A tryptophan on one of the target's helices was the most distinctive residue of the site, which also included an extended strand and a second, charged helical surface. The target was a DUF5678 domain-containing protein from Chloroflexota, and the binder was an 85-residue minibinder. Every structure and binding effect described here was computed rather than measured.

Target sequence: MITVPLRSNLADQLQNEATRRHTSVEVLANDWLEEQLWEAKREKINEEAERFRAQHSELLVQYAGEFVAMRDGVVIDHDPDLAALHDRVRAKYGDEPILMAPVTPEPEQVIKILGAQRRGPTQQTDLLDDATVLRLRARRE

Starting binder: GLDINDSKLEAEYAAKLFRVLEKGPGVYELNLDGYPVEVEVVPTEKPNEVELRVISAKGIDEKELIEDIQKIFEHNGVPRVEIVQ

Predicted starting complex, target first:
């Protein structure tokens, strides 16, 4: 746990906003800090993802079908099982932002997430005839 | 929402989501943080794109869950995760 003194004008502004939102300074401050720390982590991961994409052809040769852990542009560990990889990386590096990404045939993946309200009944298709996701999906013939 | 600030829990959710994508097109039932979630994997005409459709999510707000799933993928190297309204 750390303690950070707040400047009086910042403390006053924070209290006024917490009052306006009908919440406590503690709740509001923790929520905002959590959001900002998440964004900082995402920014670092995006930087690593750029390094990953720059090396993608080499990574595909070596690690196709696995997840890699990349730290400052270097593969520090890999595993076909993300949970196993994550456990080892966390044990060694703590909460340091480290990219753990699947090595797929496409260097850049796109995932669209939809809720139930935006589409009709559940559909299934097997028309996809190449890898559009990790090597975890084999191309169908 | 999902407890995605716990790095071990976040990895468990990510592993389940990537396993669903690995299984390919179909409908799957997951347990995410104790919540039963039903999802459908739908391929598109683009080879690097897939739709993940949240069919149901019991005990958790669907919009919040979708946002958490987006963050999980972004944190695990998927640079383009789009929520479709």
């Amino acid at each position: 746990m750390i303690t950070v003194p707040l400047r009086s004008n910042l403390a006053d502004q924070l209290q006024n906003e917490a009052t306006r939102r009908h919440t406590s300074v503690e709740v509001l401050a923790n929520d905002w800090l959590e959001e900002q720390l998440w964004e900082a982590k995402r920014e670092k991961i995006n930087e690593e993802a750029e390094r990953f994409r720059a090396q993608h052809s080499e990574l595909l040769v070596q690690y196709a079908g696995e997840f890699v852990a990349m730290r400052d542009g270097v593969v520090i560990d890999h595993d076909p099982d993300l949970a196993a990889l994550h456990d080892r990386v966390r044990a060694k590096y703590g909460d340091e932002p480290i990219l753990m990404a699947p090595v797929t045939p496409e260097p850049e993946q796109v995932i669209k997430i939809l809720g139930a309200q935006r589409r009709g009944p559940t559909q299934q298709t097997d028309l996809l005839d190449d890898a559009t996701v990790l090597r975890l999906r084999a191309r169908r013939e | 929402g999902l407890d995605i600030n716990d790095s071990k829990l976040e990895a468990e959710y990510a592993a389940k989501l990537f396993r669903v994508l690995e299984k390919g097109p179909g409908v799957y039932e997951l347990n995410l943080d104790g919540y039963p979630v039903e999802v459908e994997v739908v391929p598109t005409e683009k080879p690097n794109e897939v739709e993940l459709r949240v069919i149901s999510a019991k005990g958790i707000d669907e919009k919040e869950l979708i946002e958490d799933i987006q963050k999980i993928f972004e944190h695990n190297g998927v640079p383009r995760v789009e929520i479709v309204q």

In this first baseline, the binder's third and fourth strands made backbone hydrogen bonds along target residues Val110 to Ala116. Its first helix lay against target Phe67, Leu82 and His86, and its second against target Trp38 and Ile113. All substitutions below were in the binder.

## Variant 1

The predicted outcome of serine in place of Asn48, glutamine in place of Leu52 and leucine in place of Val81 was a large loss of binding. Asn48 and Leu52 had bonded to the backbone of the target strand, and Val81 had rested on target Ile113. The variant could not be placed reliably, so its contacts were unknown and no single substitution could be blamed.

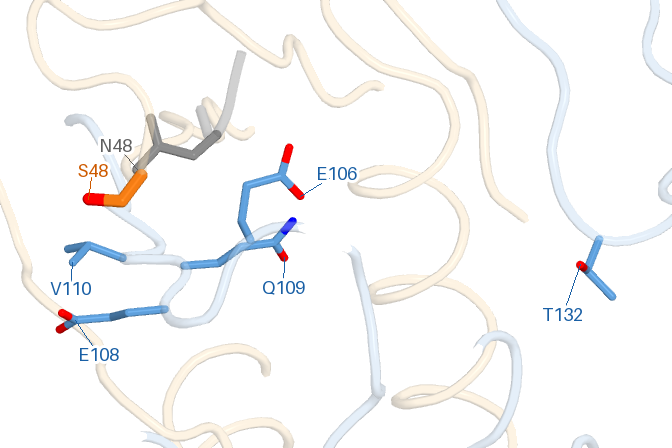
Serine in place of Asn48 near target Glu106, Glu108 and Val110, with the old side chain gray, the new one orange and target residues blue. Only one of the repeated predictions is pictured each time, with dashes for its possible hydrogen bonds; a bond that most other predictions lack is treated as absent in the text.

## Variant 2

Tryptophan in place of Glu22, threonine in place of Glu49 and tyrosine in place of Val84 had a neutral influence on predicted binding. In a shifted pose, position 22 moved from target Leu136 to Phe67, and Tyr84 added a backbone hydrogen bond to target Gly115. Thr49 still touched target Lys112 but lacked the salt bridge. Gains and losses may have cancelled, and the baseline stood.

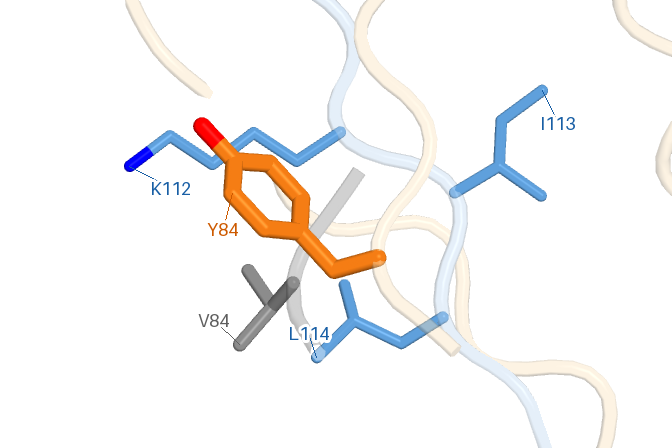
Tyrosine in place of Val84 beside target Lys112, Ile113 and Leu114.

## Variant 3

Introducing isoleucine in place of Leu21 was expected to make binding much weaker. Leu21 had leaned on target Ile111, and the variant found no dependable pose. Both side chains are equally large, so isoleucine's branching near the backbone may have fitted poorly within the first helix.

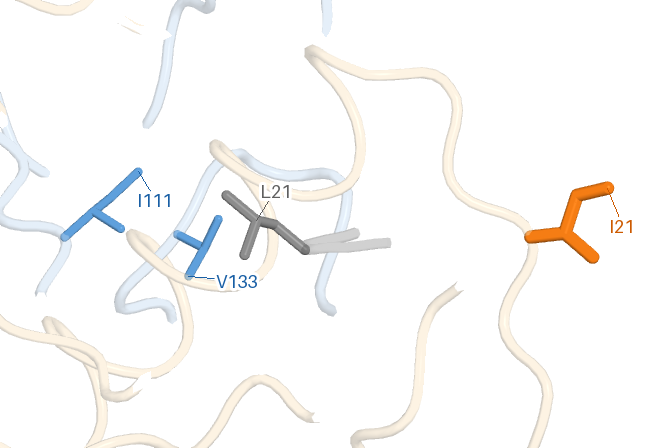
Isoleucine in place of Leu21, laid onto the earlier pose near target Ile111 and Val133.

## Variant 4

Here leucine in place of Ala11 sharply lowered predicted binding. Ala11 had sat against target His86, where a methyl group allows a helix to approach closely. The larger side chain plausibly crowded this spot, although the resulting pose was too uncertain to confirm it.

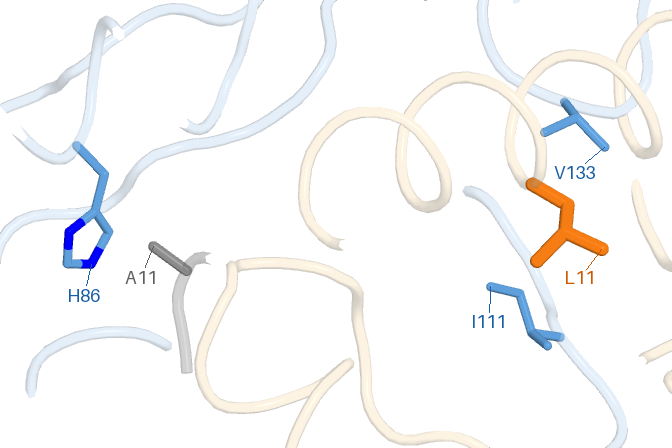
Leucine in place of Ala11, laid onto the earlier pose near target His86, Ile111 and Val133.

## Variant 5

The variant with serine in place of Ala15, methionine in place of Ile66 and leucine in place of His75 was predicted to be affinity-enhancing and became the baseline. Ile66 had touched target Ile113, whereas the longer, flexible Met66 also reached Leu114 and Gly115. As the pose shifted, position 75 exchanged target Trp38 and Ile45 for Lys41, while position 15 still only grazed the target. Broader coverage of the strand may have helped, but no substitution was tested alone.

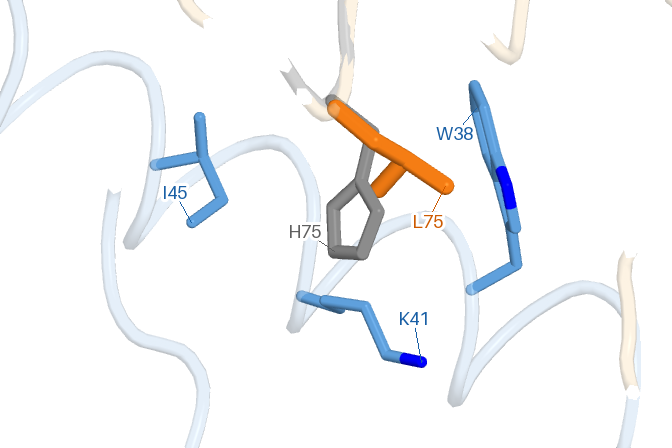
Leucine in place of His75 among target Trp38, Lys41 and Ile45.

## Variant 6

The computed outcome of proline in place of Ile69, aspartate in place of Leu75 and threonine in place of Val84 was a severe loss of binding, with no reliable pose. The old side chains had met target Ile113, Lys41 and the Lys112/Leu114 pair, respectively. Proline disrupts helices, and the other substitutions replaced hydrocarbon with polar groups, so any could have contributed.

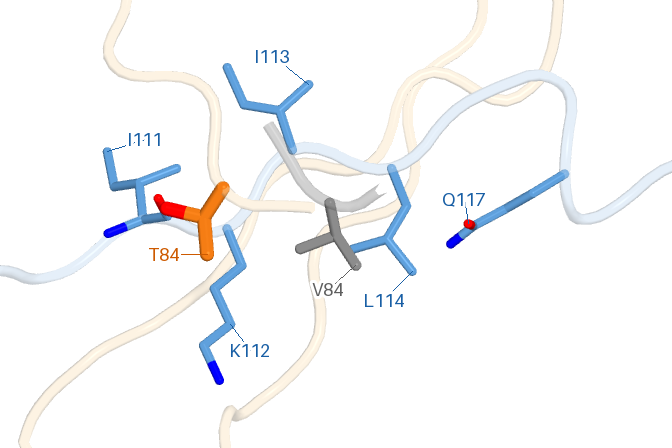
Threonine in place of Val84, laid onto the earlier pose near target Lys112, Ile113 and Leu114.

## Variant 7

Within the binding region, tryptophan in place of Phe18 had a neutral influence on modelled binding and was not retained. Both rings contacted target Phe67 and Pro102, suggesting that this nonpolar patch had room for a larger aromatic group but little more to offer it.

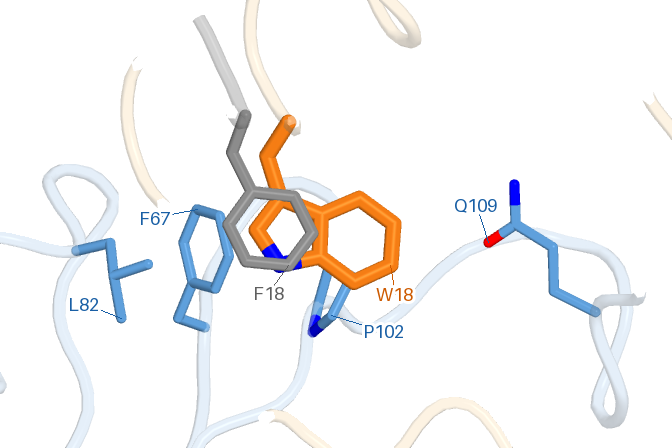
Tryptophan in place of Phe18 near target Phe67, Leu82 and Pro102.

## Variant 8

Adding glutamine in place of Glu29, tryptophan in place of Glu49 and tryptophan in place of Lys71 was expected to make binding far weaker. The glutamates had formed salt bridges with target Arg137 and Lys112, respectively, and Lys71 had lain against target Trp38. Lost charge pairing or added bulk could have been responsible, but no trustworthy pose emerged to distinguish them.

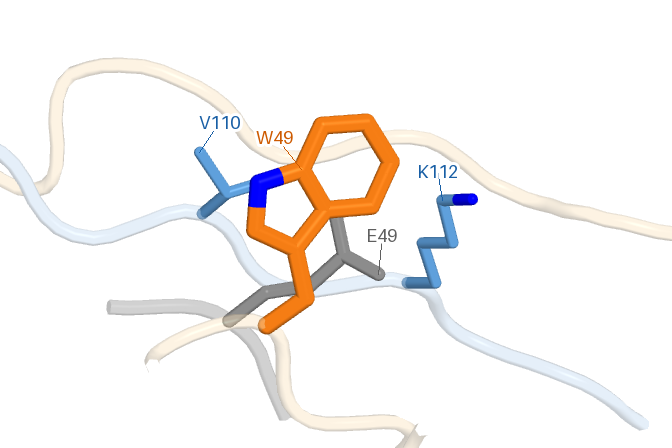
Tryptophan in place of Glu49, laid onto the earlier pose beside target Val110 and Lys112.

## Variant 9

Here phenylalanine in place of Leu30 kept predicted binding steady, leaving the baseline unchanged. Leu30 had made no consistent target contact, and the ring only brushed target Leu128. Binder Glu62 also stopped resting against target Ala116. Position 30 appeared too peripheral to matter much.

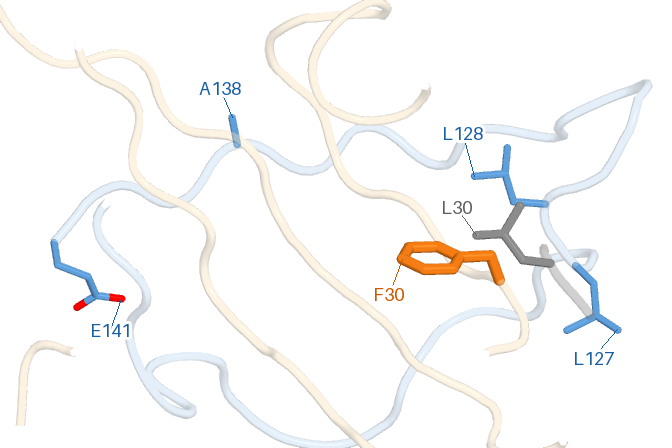
Phenylalanine in place of Leu30 near target Leu127 and Leu128.

## Variant 10

The variant with aspartate in place of Ser7 and phenylalanine in place of Glu10 was predicted to be strongly affinity-lowering. Position 7 lost its contact with target Arg90, despite gaining a complementary charge. Position 10, formerly just touching target His86, now met Ile111. In the shifted pose, binder Ala11 left target His86 and binder Phe18 left target Phe67 and Pro102, suggesting an unfavorable repositioning of the first helix.

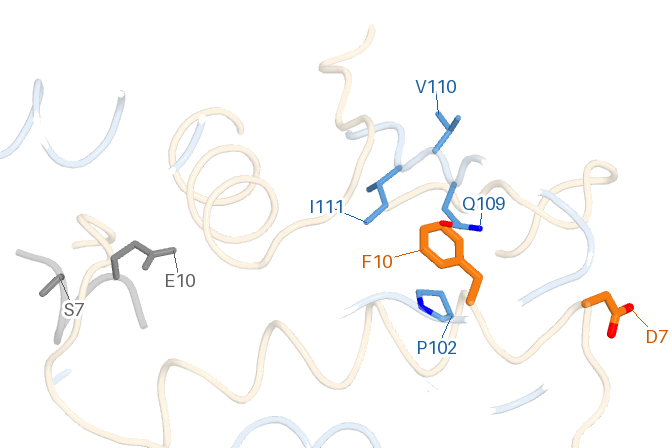
Aspartate in place of Ser7 and phenylalanine in place of Glu10, with the old binder laid onto the new pose near target Pro102 and Ile111.

## Variant 11

The predicted outcome of leucine in place of each of Glu10, Phe18 and Glu74 was no real change in binding. Leu10 and Leu74 firmed up marginal contacts with target His86 and Trp38, respectively, while Leu18 kept target Phe67 but lost Pro102. These nonpolar contacts may have offset one another, and none of the substitutions was carried forward.

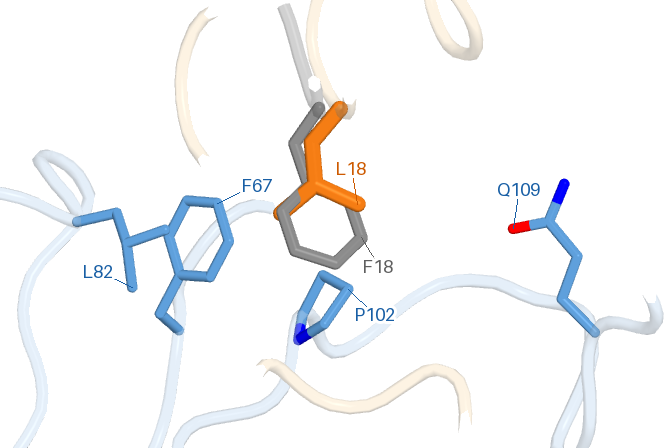
Leucine in place of Phe18 near target Phe67, Leu82 and Pro102.

## Variant 12

Leucine in place of both Ser7 and Glu49 strongly disfavored modelled binding and left the pose unresolved. Ser7 had adjoined target Arg90, and Glu49 had paired with target Lys112. Leucine offers neither charged residue a polar partner. The missing salt bridge was probably not the whole explanation, since variant 2 had tolerated its loss.

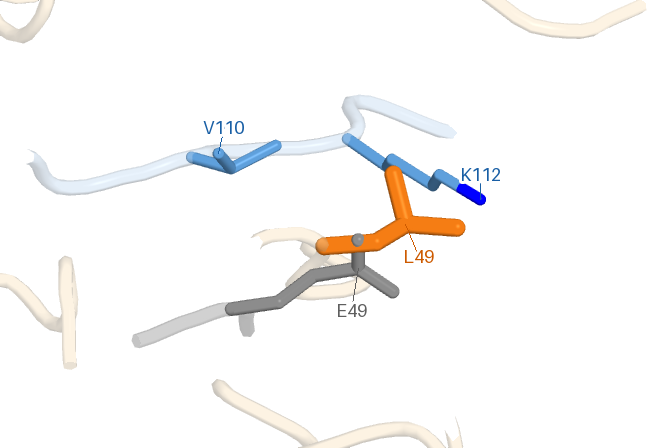
Leucine in place of Glu49, laid onto the earlier pose beside target Val110 and Lys112.

## Variant 13

Introducing threonine in place of Asn48, lysine in place of Glu49 and glutamate in place of Ile83 was expected to make binding much weaker. Asn48 had hydrogen-bonded to the backbone of target Glu108. Lys49 would have faced the like charge of target Lys112, and Glu83 put a charge where isoleucine had touched target Ile113. Without a credible pose, these remained possible causes only.

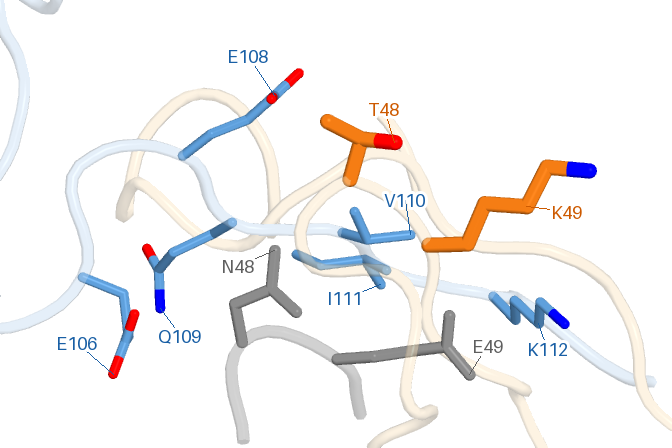
Threonine in place of Asn48 and lysine in place of Glu49, laid onto the earlier pose near target Glu108, Val110 and Lys112.

## Variant 14

Here glutamine in place of Glu22 raised predicted binding, giving a new baseline. Glu22 had lacked a stable contact, whereas Gln22 lay against target Asp81 and hydrogen-bonded to the backbone of target Leu82. Removing the negative charge probably eased the approach to the aspartate. The pose shifted, and binder Ser7 and Glu10 gained hydrogen bonding and a salt bridge, respectively, with target Arg90. Binder Ala11 and Phe18 lost the same contacts as in variant 10, so those losses alone were evidently not decisive.

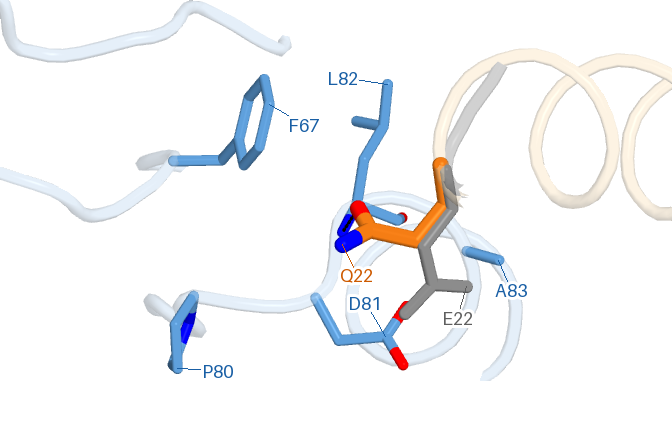
Glutamine in place of Glu22, with the old binder laid onto the new pose near target Asp81 and Leu82.

## Variant 15

The variant with isoleucine in place of Val84 was predicted to be affinity-preserving and was not adopted. Like valine, isoleucine suits strands, and it kept the contacts with target Lys112 and Leu114 and the backbone bond to Ile113. A new salt bridge between binder Arg19 and target Asp87 brought no evident benefit.

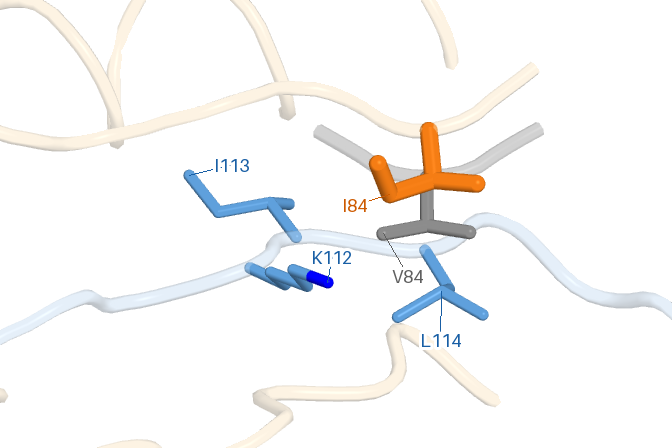
Isoleucine in place of Val84 beside target Lys112, Ile113 and Leu114.

## Variant 16

The computed outcome of arginine in place of Ser7 and threonine in place of Leu75 was a loss of binding. Ser7 had hydrogen-bonded to target Arg90 and Asp95, whereas Arg7 merely touched target Gly94 and Asp95. Thr75 kept leucine's contacts with target Trp38 and Lys41, and binder Leu21 lost target Ile111. The missing hydrogen bonds and a positive charge near Arg90 were plausible causes, though threonine's share was unknown.

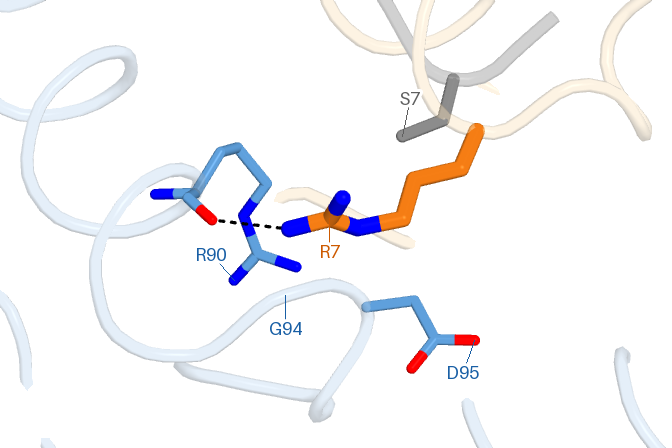
Arginine in place of Ser7 near target Arg90, Gly94 and Asp95.

## Variant 17

Within the binding region, proline in place of Asn48 strongly disfavored predicted binding. Asn48 had hydrogen-bonded to target Thr104 and to the backbone at Glu106 and Val110. Proline, which has no hydrogen-bond donor, only rested against target Glu106 and Glu108. Binder Ser7 and Glu10 also lost their bonds to target Arg90, suggesting that this loop helped position the whole binder.

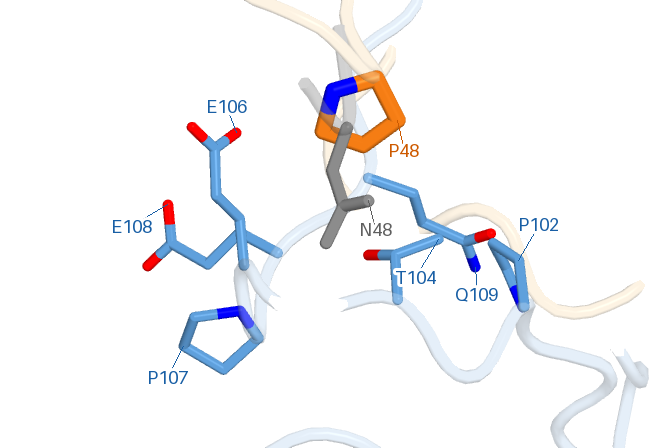
Proline in place of Asn48 near target Thr104, Glu106 and Glu108.

## Variant 18

Adding histidine in place of Asn5 and asparagine in place of Glu51 was expected to make binding tighter, and both were kept. His5 still touched target Glu34 but lost the hydrogen bond, and Asn51 only skimmed target Lys112 and Leu114, where glutamate had lain firmly on Leu114. These contacts did not explain the gain. It may have come from the shifted pose, in which binder Arg53 bonded to the backbone of target Gly115 and binder Glu82 met target Val110, although binder Leu21 left target Ile111.

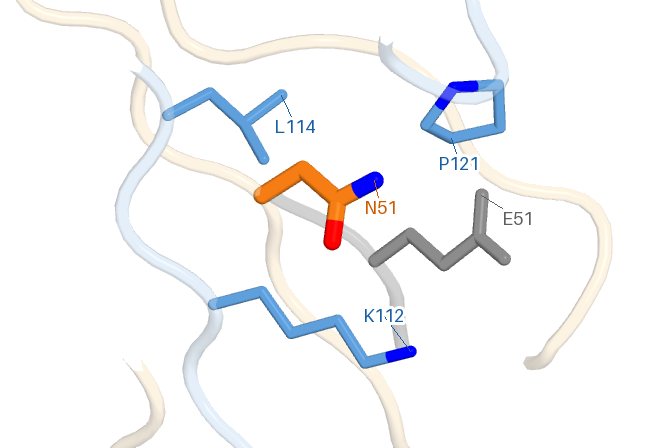
Asparagine in place of Glu51 near target Lys112 and Leu114.

## Final design and preferences of the target

Variant 18 was the best design overall, with far better predicted binding than the start and a confidently modelled interface. It carried His5, Ser15, Gln22, Asn51, Met66 and Leu75.

Final binder: GLDIHDSKLEAEYASKLFRVLQKGPGVYELNLDGYPVEVEVVPTEKPNEVNLRVISAKGIDEKELMEDIQKIFELNGVPRVEIVQ

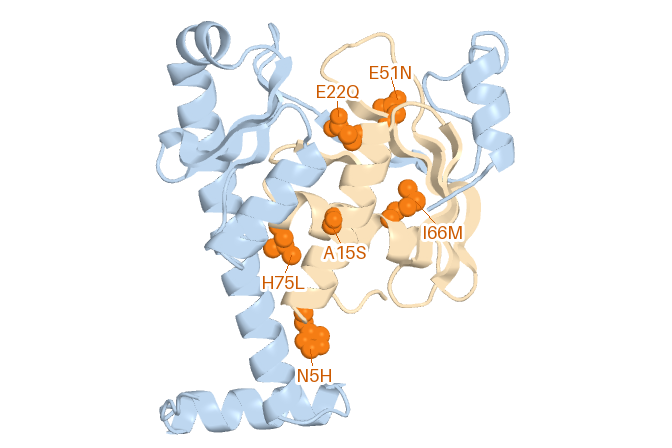
The whole final complex, with the target pale blue, the binder pale orange and side chains differing from the start as orange spheres.

The predictions favored a binder that paired with the target strand from Val110 to Ala116, through the backbone of binder residues 48, 50, 52, 54, 80, 82 and 84. Nonpolar binder side chains at Met66, Ile69, Phe73, Val78 and Val81 covered target Ile111 and Ile113, while binder Lys71 and Leu75 met target Trp38. Larger residues at binder positions 18 and 84 were tolerated without benefit.

Around this core, the predictions favored specific polar partners: binder Ser7 and Glu10 at target Arg90, neutral Gln22 beside target Asp81, and Asn48 at the start of the strand pairing. Every variant that replaced Ser7 or Asn48 fared worse, although most carried other substitutions too. The clearest substitutions to avoid, each predicted to be very harmful on its own, were leucine at binder position 11, isoleucine at 21 and proline at 48.